Reworking a nanobody against a RanBP2-type domain, one design at a time

The target is a RanBP2-type domain-containing protein from the fabids, a group of flowering plants, and the sequence used here may be only one domain of it. The binder is a nanobody, a single antibody domain that grips with three loops, CDR1, CDR2 and CDR3. Residues in both chains are counted straight along the sequences shown, not by an antibody numbering scheme.

Target sequence: MSSRITDDNHWSCEQCTYANVRSATACQMCIRVFTREGNDLVATQKISLAEALSGCTVNLTTLDGRNLTIIVNNVVHPEYEEVVPREGMPLPKDPTKKGNLRIKFNIKFPPRLNADQKSGLKKVLAA

Starting nanobody: QVQLVESGGGLVQAGGSLRLSCAASGFDIDYGLIRWYRQAPGKEREWVAAIIPSLDFTYYADSVKGRFTISRDNAKNTVYLQMNSLKPEDTAVYYCNVEIEHDDNPPKQYWGQGTQVTVSA

Structure prediction before any mutation:
Amino acid sequence: MSSRITDDNHWSCEQCTYANVRSATACQMCIRVFTREGNDLVATQKISLAEALSGCTVNLTTLDGRNLTIIVNNVVHPEYEEVVPREGMPLPKDPTKKGNLRIKFNIKFPPRLNADQKSGLKKVLAA
Amino acid sequence: QVQLVESGGGLVQAGGSLRLSCAASGFDIDYGLIRWYRQAPGKEREWVAAIIPSLDFTYYADSVKGRFTISRDNAKNTVYLQMNSLKPEDTAVYYCNVEIEHDDNPPKQYWGQGTQVTVSA
């Protein structure tokens, strides 16, 4: 995606880097529980780089208030999605059927690493 | 400081109507996921209805579908539950709940104090 800036009235969230309009008093990405893609609900989980590489657990509450715990054992790359069947929105024509809950990940990279951190990462990831 | 204050409860005869209000402060309801729950004496708290204002989306428990309507007024930062055709089985303390993501990883849920609804036969 292009990094072109066309509006100076934005601020970047320190936690997820989302560019918010100046009038927003809280990060629009961080306060959203769900967005929508057709009949699917989309939840974006903020995870650290360490969690993306070593595994994470996602805790969500469904629309009807049930608690879900989803263990993600895979390495989470930028396009990775965890799909939870039938936990999305009821279909308009048949409310007994539902779309999916899609879990996307926003991976928080450290802004800087010192020499010791860089050396340690090279050793761990080189194998 | 997220706060939710429910109001509008009371005593009503079966077949009657009440409108509950959930006045929110400390967040914009357009960015939350707001749910109504209820808890009858001696029973577990149960989910009743949900609204995602940003998606203009509402969802209802089977037991109230067709009788209850959840709505909002963004100017007042308030969510409503219109309860029609009330039954004695609807007698409960009704709670408003909001789920908000913060800088912390997991979303957090906030609860109001509740408002009593009593439906007499």

Every structure and every effect on binding described below is computed by a prediction model; none has been measured in a laboratory.

In the starting design, CDR1 and CDR3 lie along the target's Gln28 to Phe34 stretch. Binder Tyr31 rests on target Gln28 and Ile31, Leu33 on Val33 and Phe34, and Ile100 and Glu101 on Ile31. Binder Arg35 reaches the backbone of target Thr61, Thr62 and Leu63 with hydrogen bonds, and framework Trp47 also bonds to the Leu63 backbone. CDR2 covers a greasy patch: binder Phe57 sits against target Leu63, Met89 and Pro90, Tyr59 joins it and bonds to Lys98, and Leu55 lies on Arg36. Each design below changes the incumbent, meaning the best design so far.

The first edit is Leu55 to His, in CDR2. Of the two, the incumbent and the His55 design, the better predicted binder is the incumbent. Leu55 lies against the target's Arg36. With His55 the model cannot settle on a reliable placement, so there are no new contacts to read. A likely reason is that the more polar ring is a poorer cover for this spot than a greasy side chain. The starting design remains the incumbent.

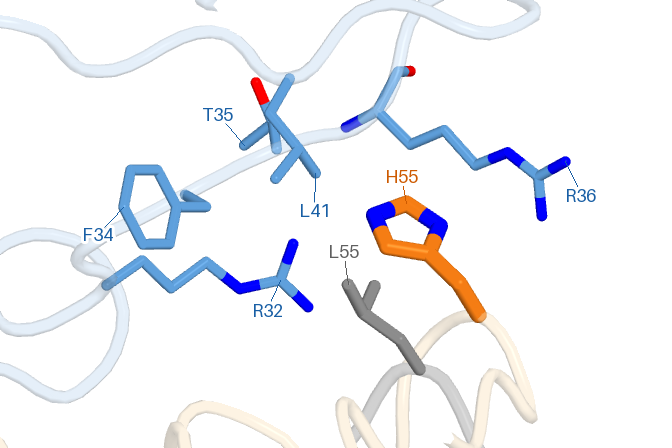
Binder Leu55 to His beside target Arg32, Phe34, Thr35, Arg36 and Leu41, with the old side chain gray, the new one orange and the target's residues blue. Dashes in these pictures mark polar contacts in a single prediction; the description keeps to bonds found in a majority of the models.

The next design combines Leu55 to Gly, Phe57 to Leu and Ile100 to Leu. The way I see it, this trio is a loss for predicted binding. Gly55 has no side chain to lay on target Arg36. Leu57 keeps Met89 but trades Leu63 and Pro90 for Arg36, and Leu100 loses its hold on Ile31. The binder also shifts, and Leu33 and Trp47 now touch Leu63. Lost greasy surface probably matters, but the edits cannot be judged separately. The incumbent stays.

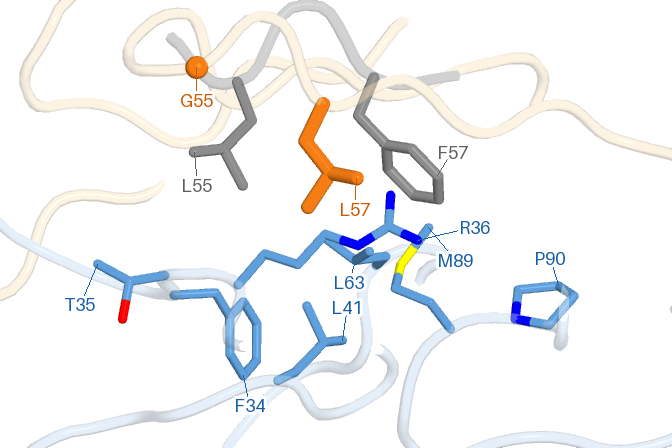
Binder Phe57 to Leu and Leu55 to Gly near target Phe34, Thr35, Arg36, Leu41, Leu63, Met89 and Pro90.

Now come Tyr31 to Thr in CDR1 and Tyr59 to Trp in CDR2. The model suggests that this pair leaves affinity for the target far lower than before. In the incumbent, Tyr31 rests on target Gln28 and Ile31, while Tyr59 covers Leu63 and Pro90 and hydrogen-bonds to Lys98. The new design has no dependable placement. Trp lacks tyrosine's hydroxyl, which may cost the Lys98 bond, but nothing here shows which edit does the damage. The incumbent is unchanged.

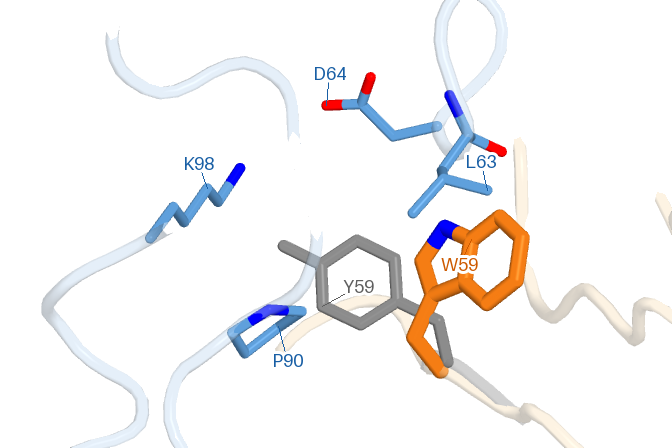
Binder Tyr59 to Trp, laid onto the earlier design's pose, near target Leu63, Asp64, Pro90 and Lys98.

Phe57 to His is tried alone, in the middle of CDR2's greasy contact. Of the two, the incumbent and the His57 design, the better predicted binder is the incumbent, by a wide margin. Phe57 sits against target Leu63, Met89 and Pro90, all of them nonpolar. His57 is also a ring, but a smaller and more polar one, and the model finds no trustworthy pose for it. The inference is that this patch wants a greasy side chain. The incumbent carries on.

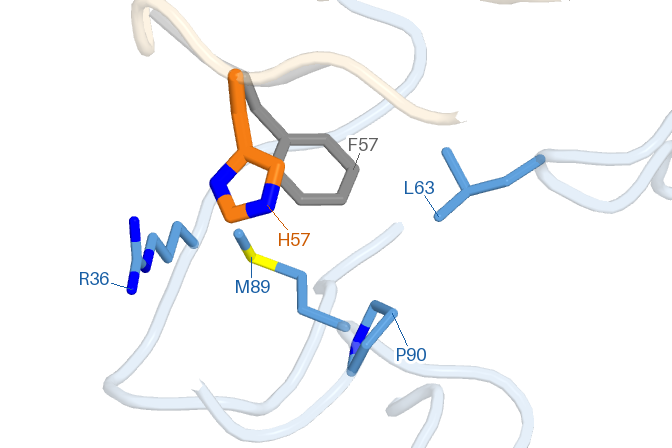
Binder Phe57 to His, laid onto the earlier design's pose, near target Arg36, Leu63, Met89 and Pro90.

In CDR3, the edit is Glu101 to Leu. The way I see it, this is a gain for predicted binding. Glu101 lies on target Ile31, where its charge has no recorded partner; Leu101 lies on Arg32 instead. Shedding an unpaired charge may help. The binder also shifts: Trp47 now touches Leu63, Asp103 moves from Gln15 to Lys46, and Asn105 gains a bond to the Thr57 backbone, while Glu99 leaves Val33. These wider changes may share the credit. Leu101 is carried forward in a new incumbent.

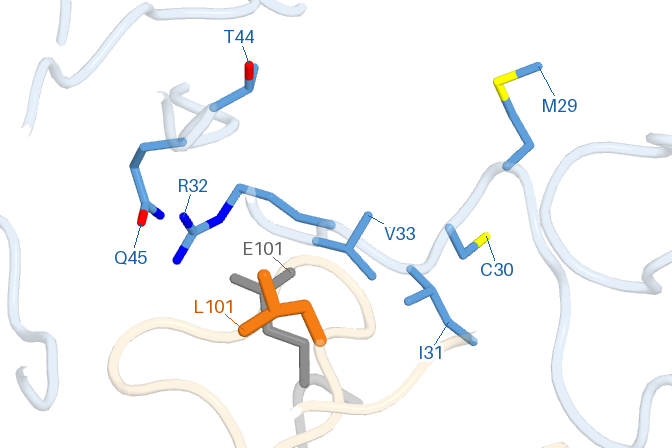
Binder Glu101 to Leu near target Met29, Cys30, Ile31, Arg32, Val33, Thr44 and Gln45.

Further along CDR3, the edit is Asn105 to Val. The model suggests that it leaves affinity for the target lower than before. In the incumbent, the Asn105 side chain hydrogen-bonds to the backbone of target Thr57 and Asn59 and to the Asn59 side chain. Val105 cannot form such bonds and holds no lasting contact. The binder shifts, and Ile52 loses Phe34 while Pro106 loses Asn59. The lost polar side chain is a reasonable explanation. The Leu101 design stays the incumbent.

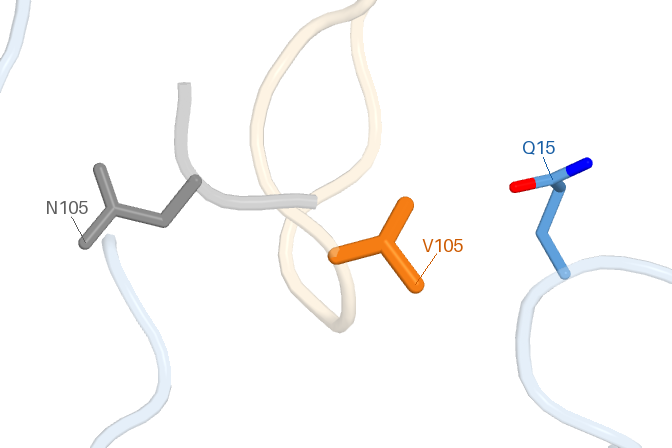
Binder Asn105 to Val near target Gln15, with the old binder laid onto the new pose.

The next design pairs Asp28 to Thr in CDR1 with Leu101 to Lys in CDR3. Of the two, the incumbent and this double variant, the better predicted binder is the variant. Neither Asp28 nor Thr28 holds the target steadily here. Lys101 does more than Leu101: it lies on both Ile31 and Arg32, its side chain bonds to the Thr44 backbone, and its own backbone pairs with that of Ile31. Lysine's length and polar tip plausibly help, despite Arg32's like charge. The pose shifts again, with Tyr31 and Ser54 meeting Arg32, Glu99 regaining Val33, and Arg35 and Trp47 losing some backbone bonds. Both edits are kept, though their shares are unknown.

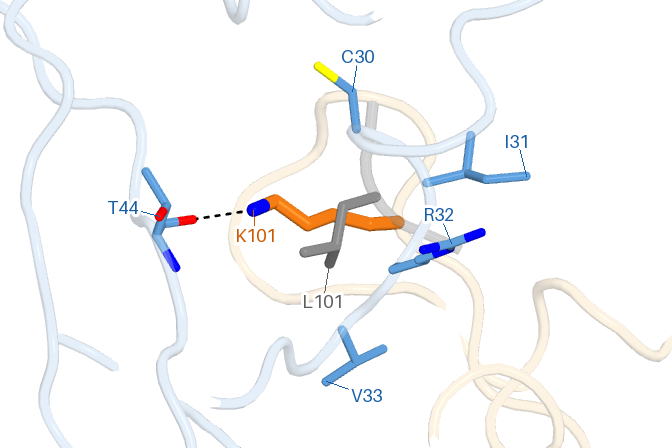
Binder Leu101 to Lys near target Cys30, Ile31, Arg32, Val33 and Thr44.

Three edits follow together: Tyr31 to Ser, Leu55 to Ile and Asp103 to Glu. The way I see it, the set is a gain for predicted binding. Tyr31 touches target Gln28, Ile31 and Arg32. Ser31 gives up the ring's contact with Arg32 but hydrogen-bonds to it, and also to the Gln28 backbone. Ile55 stays on Arg36 and adds a bond from its own backbone. Residue 103 makes only fleeting contact either way. Small and polar seems to suit position 31, but the credit cannot be divided. All three edits join the incumbent.

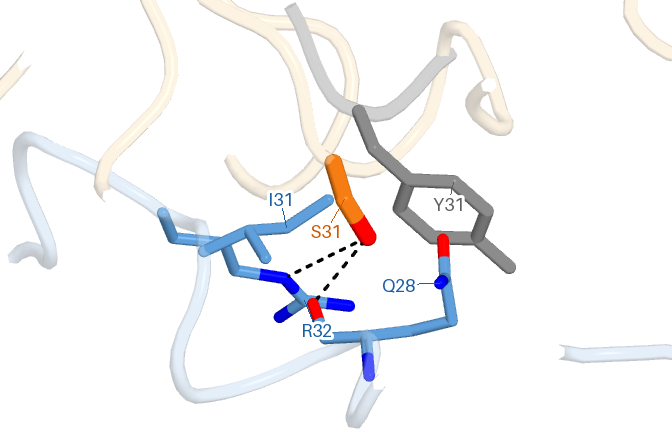
Binder Tyr31 to Ser near target Gln28, Ile31 and Arg32.

Ala50 to Glu in CDR2 now comes with Ile100 to Thr in CDR3. The model suggests that the pair leaves affinity for the target far lower than before. Ala50 only grazes target Leu63, and Ile100 lies on Ile31. Neither replacement is placed with any confidence. Both edits bring polarity to nonpolar neighbors, which may be the trouble, but the design does not say which one weighs more. The incumbent holds.

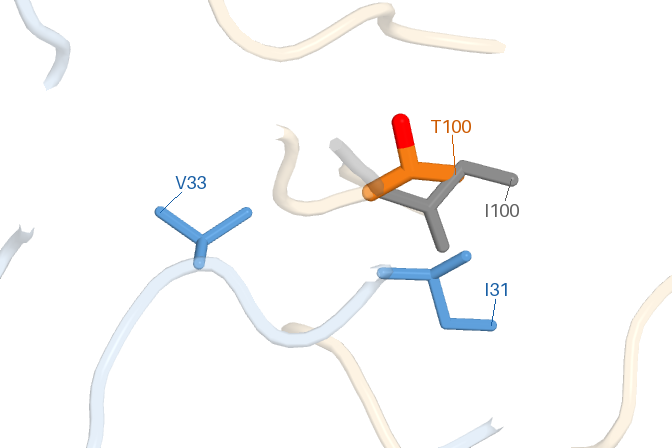
Binder Ile100 to Thr, laid onto the earlier design's pose, near target Ile31 and Val33.

Next are Thr28 to His, Ser31 to Thr and Gln109 to Asn. Of the two, the incumbent and this triple variant, the better predicted binder is the incumbent. There, Thr28 bonds to target Gln28 and Gln109 to Thr61; His28 and Asn109 hold nothing steadily. Thr31 keeps only Ile31, losing Ser31's hydrogen bonds. The salt bridge between binder Asp30 and target Arg32 goes too, as does Ile100's contact with Ile31. Lost polar contacts fit the result, without singling out an edit. The incumbent stays in place.

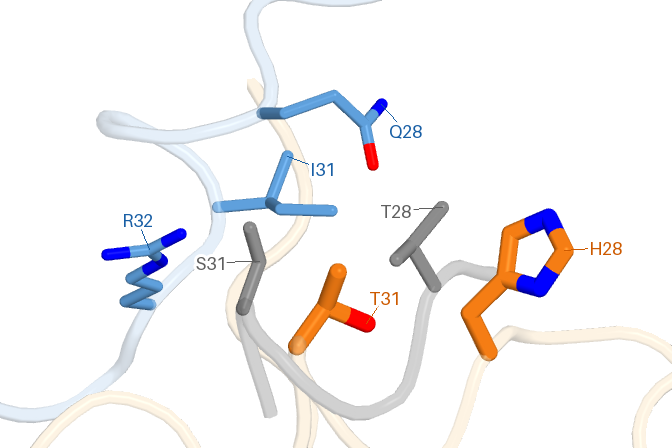
Binder Ser31 to Thr and Thr28 to His near target Gln28, Ile31 and Arg32.

Another trio is Thr28 to Ile, Leu33 to Phe and Gln109 to Pro. The way I see it, this is a large loss for predicted binding. Ile28 still meets target Gln28, and Phe33 keeps Phe34 but swaps Val33 for Leu63. Pro109 loses the bond to Thr61. Around them, Arg35 drops its bonds to the Thr62 and Leu63 backbone, and Asp30 loses Arg32. The bulkier Phe33 may disturb its surroundings, but that is uncertain with three edits at once. The incumbent is retained.

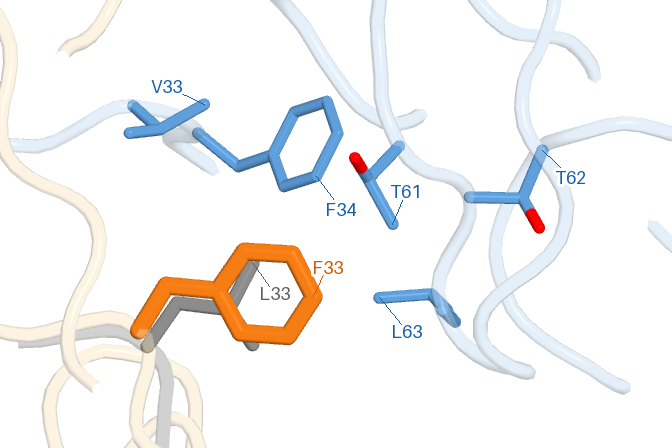
Binder Leu33 to Phe near target Val33, Phe34, Thr61, Thr62 and Leu63.

Ser54 to Gln, in CDR2, is a single edit. The model suggests that it leaves affinity for the target lower than before. Ser54 rests on target Arg32. Gln54 does the same and adds a side-chain hydrogen bond to the Phe34 backbone. On contacts alone this looks like an improvement, so they do not explain the prediction. The incumbent keeps Ser54.

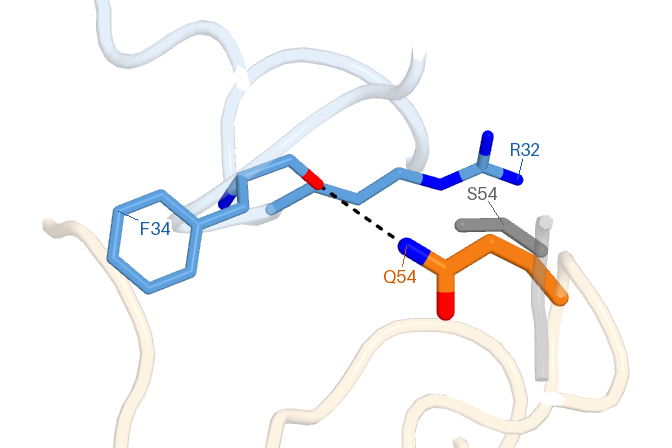
Binder Ser54 to Gln near target Arg32 and Phe34.

The following design joins Ser31 to Asn, Ile52 to Phe and Glu99 to His. Of the two, the incumbent and this variant, the better predicted binder is the incumbent, by a wide margin. Yet all three new side chains touch more of the target: Asn31 holds Gln28, Ile31 and Arg32, Phe52 spreads over Arg32, Val33 and Phe34, and His99 adds Thr61 to Val33. The losses lie elsewhere, in Asp30's salt bridge with Arg32, Trp47's bond to the Leu63 backbone and Tyr59's contact with Leu63. Larger side chains may push these neighbors away. The incumbent is untouched.

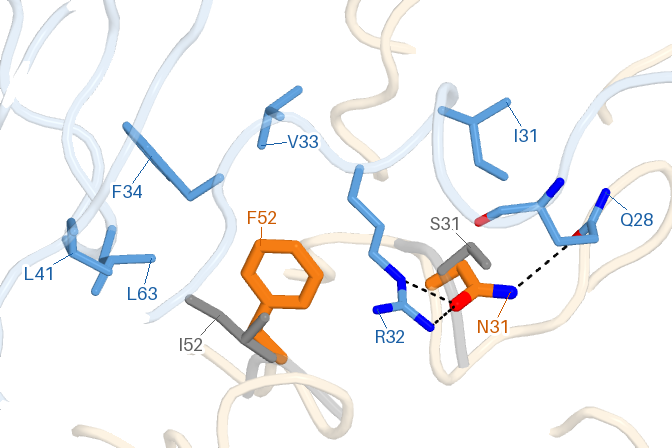
Binder Ser31 to Asn and Ile52 to Phe near target Gln28, Ile31, Arg32, Val33, Phe34, Leu41 and Leu63.

Ile100 to Ala tests that CDR3 position by itself. The way I see it, this is a loss for predicted binding. Ile100 lies on target Ile31; Ala100 is too short to replace that contact and only grazes Val33. Ser31 loses its bonds to Gln28 and Arg32, although Arg35 gains Thr61. Less greasy surface against Ile31 is the likely cost. The incumbent keeps Ile100.

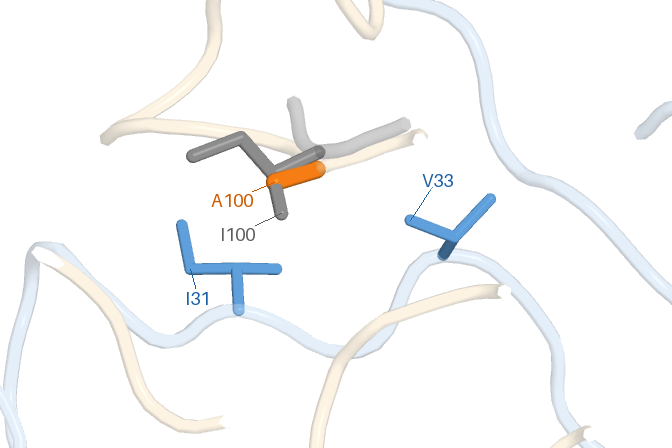
Binder Ile100 to Ala near target Ile31 and Val33.

The next design combines Asp104 to Tyr, Asn105 to Gly and Lys108 to Glu, all in CDR3. The model suggests that the trio leaves affinity for the target about where it was. Asp104 forms a salt bridge with target Lys46; Tyr104 instead lies across Lys46 and Lys108. Binder positions 105 and 108 hold no steady contact before or after. Perhaps the tyrosine's contacts make up for the lost charge pair. With no clear advantage, the incumbent is not replaced.

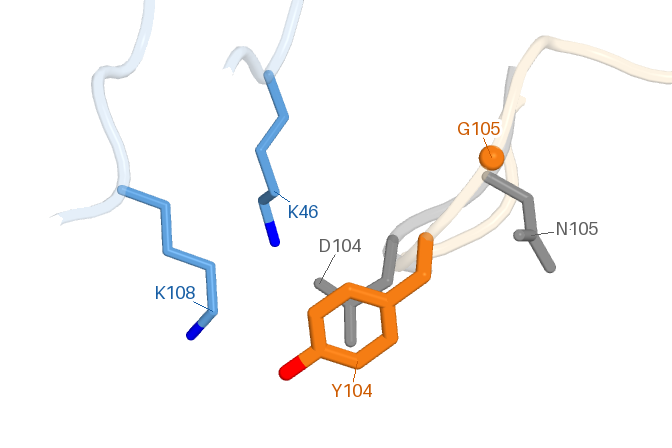
Binder Asp104 to Tyr and Asn105 to Gly near target Lys46 and Lys108.

The overall best is therefore the design with Thr28, Ser31, Ile55, Lys101 and Glu103, predicted to bind far better than the start.

Final nanobody: QVQLVESGGGLVQAGGSLRLSCAASGFTIDSGLIRWYRQAPGKEREWVAAIIPSIDFTYYADSVKGRFTISRDNAKNTVYLQMNSLKPEDTAVYYCNVEIKHEDNPPKQYWGQGTQVTVSA

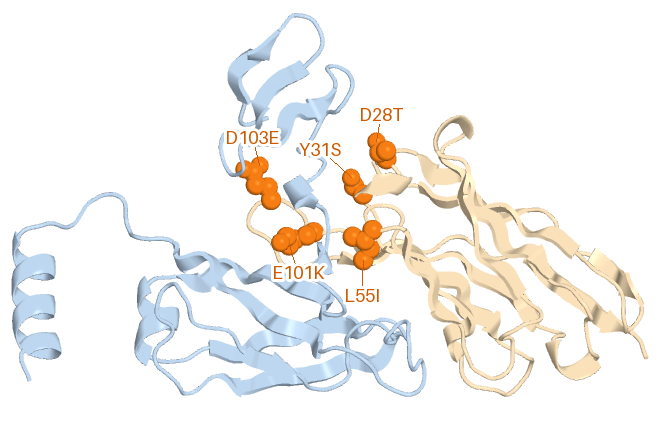
The whole final complex, with the target pale blue, the binder pale orange and the side chains that differ from the start shown as orange spheres.

What does this target want from a binder? The predictions favor a greasy core with polar contacts around it. Position 57 should stay Phe against Leu63, Met89 and Pro90: His alone costs a great deal, and Leu appears only in a losing group. Position 100 favors Ile against Ile31, since Ala alone is worse and Thr and Leu fall in losing groups. Position 55 favors Leu or Ile over His on Arg36.

Around that core, position 101 favors Leu over Glu, and Lys looks better still, though it arrives alongside Thr28. Small, polar Ser31 belongs to the best design, while Thr and Asn there appear only in losing groups. Ser54 is preferred to Gln for reasons the contacts do not show. Arg35 and Trp47, never edited, hold the backbone around Leu63 and are sensible to keep. Position 104 seems more tolerant, accepting an acid or perhaps an aromatic near Lys46. Position 105 depends on the pose: Asn matters when it reaches Thr57 and Asn59, and less when it does not.

The predictions advise against putting polar side chains on the greasy patch, trimming Ile100, or counting contacts as proof of progress. A new contact can come at the expense of an older one nearby.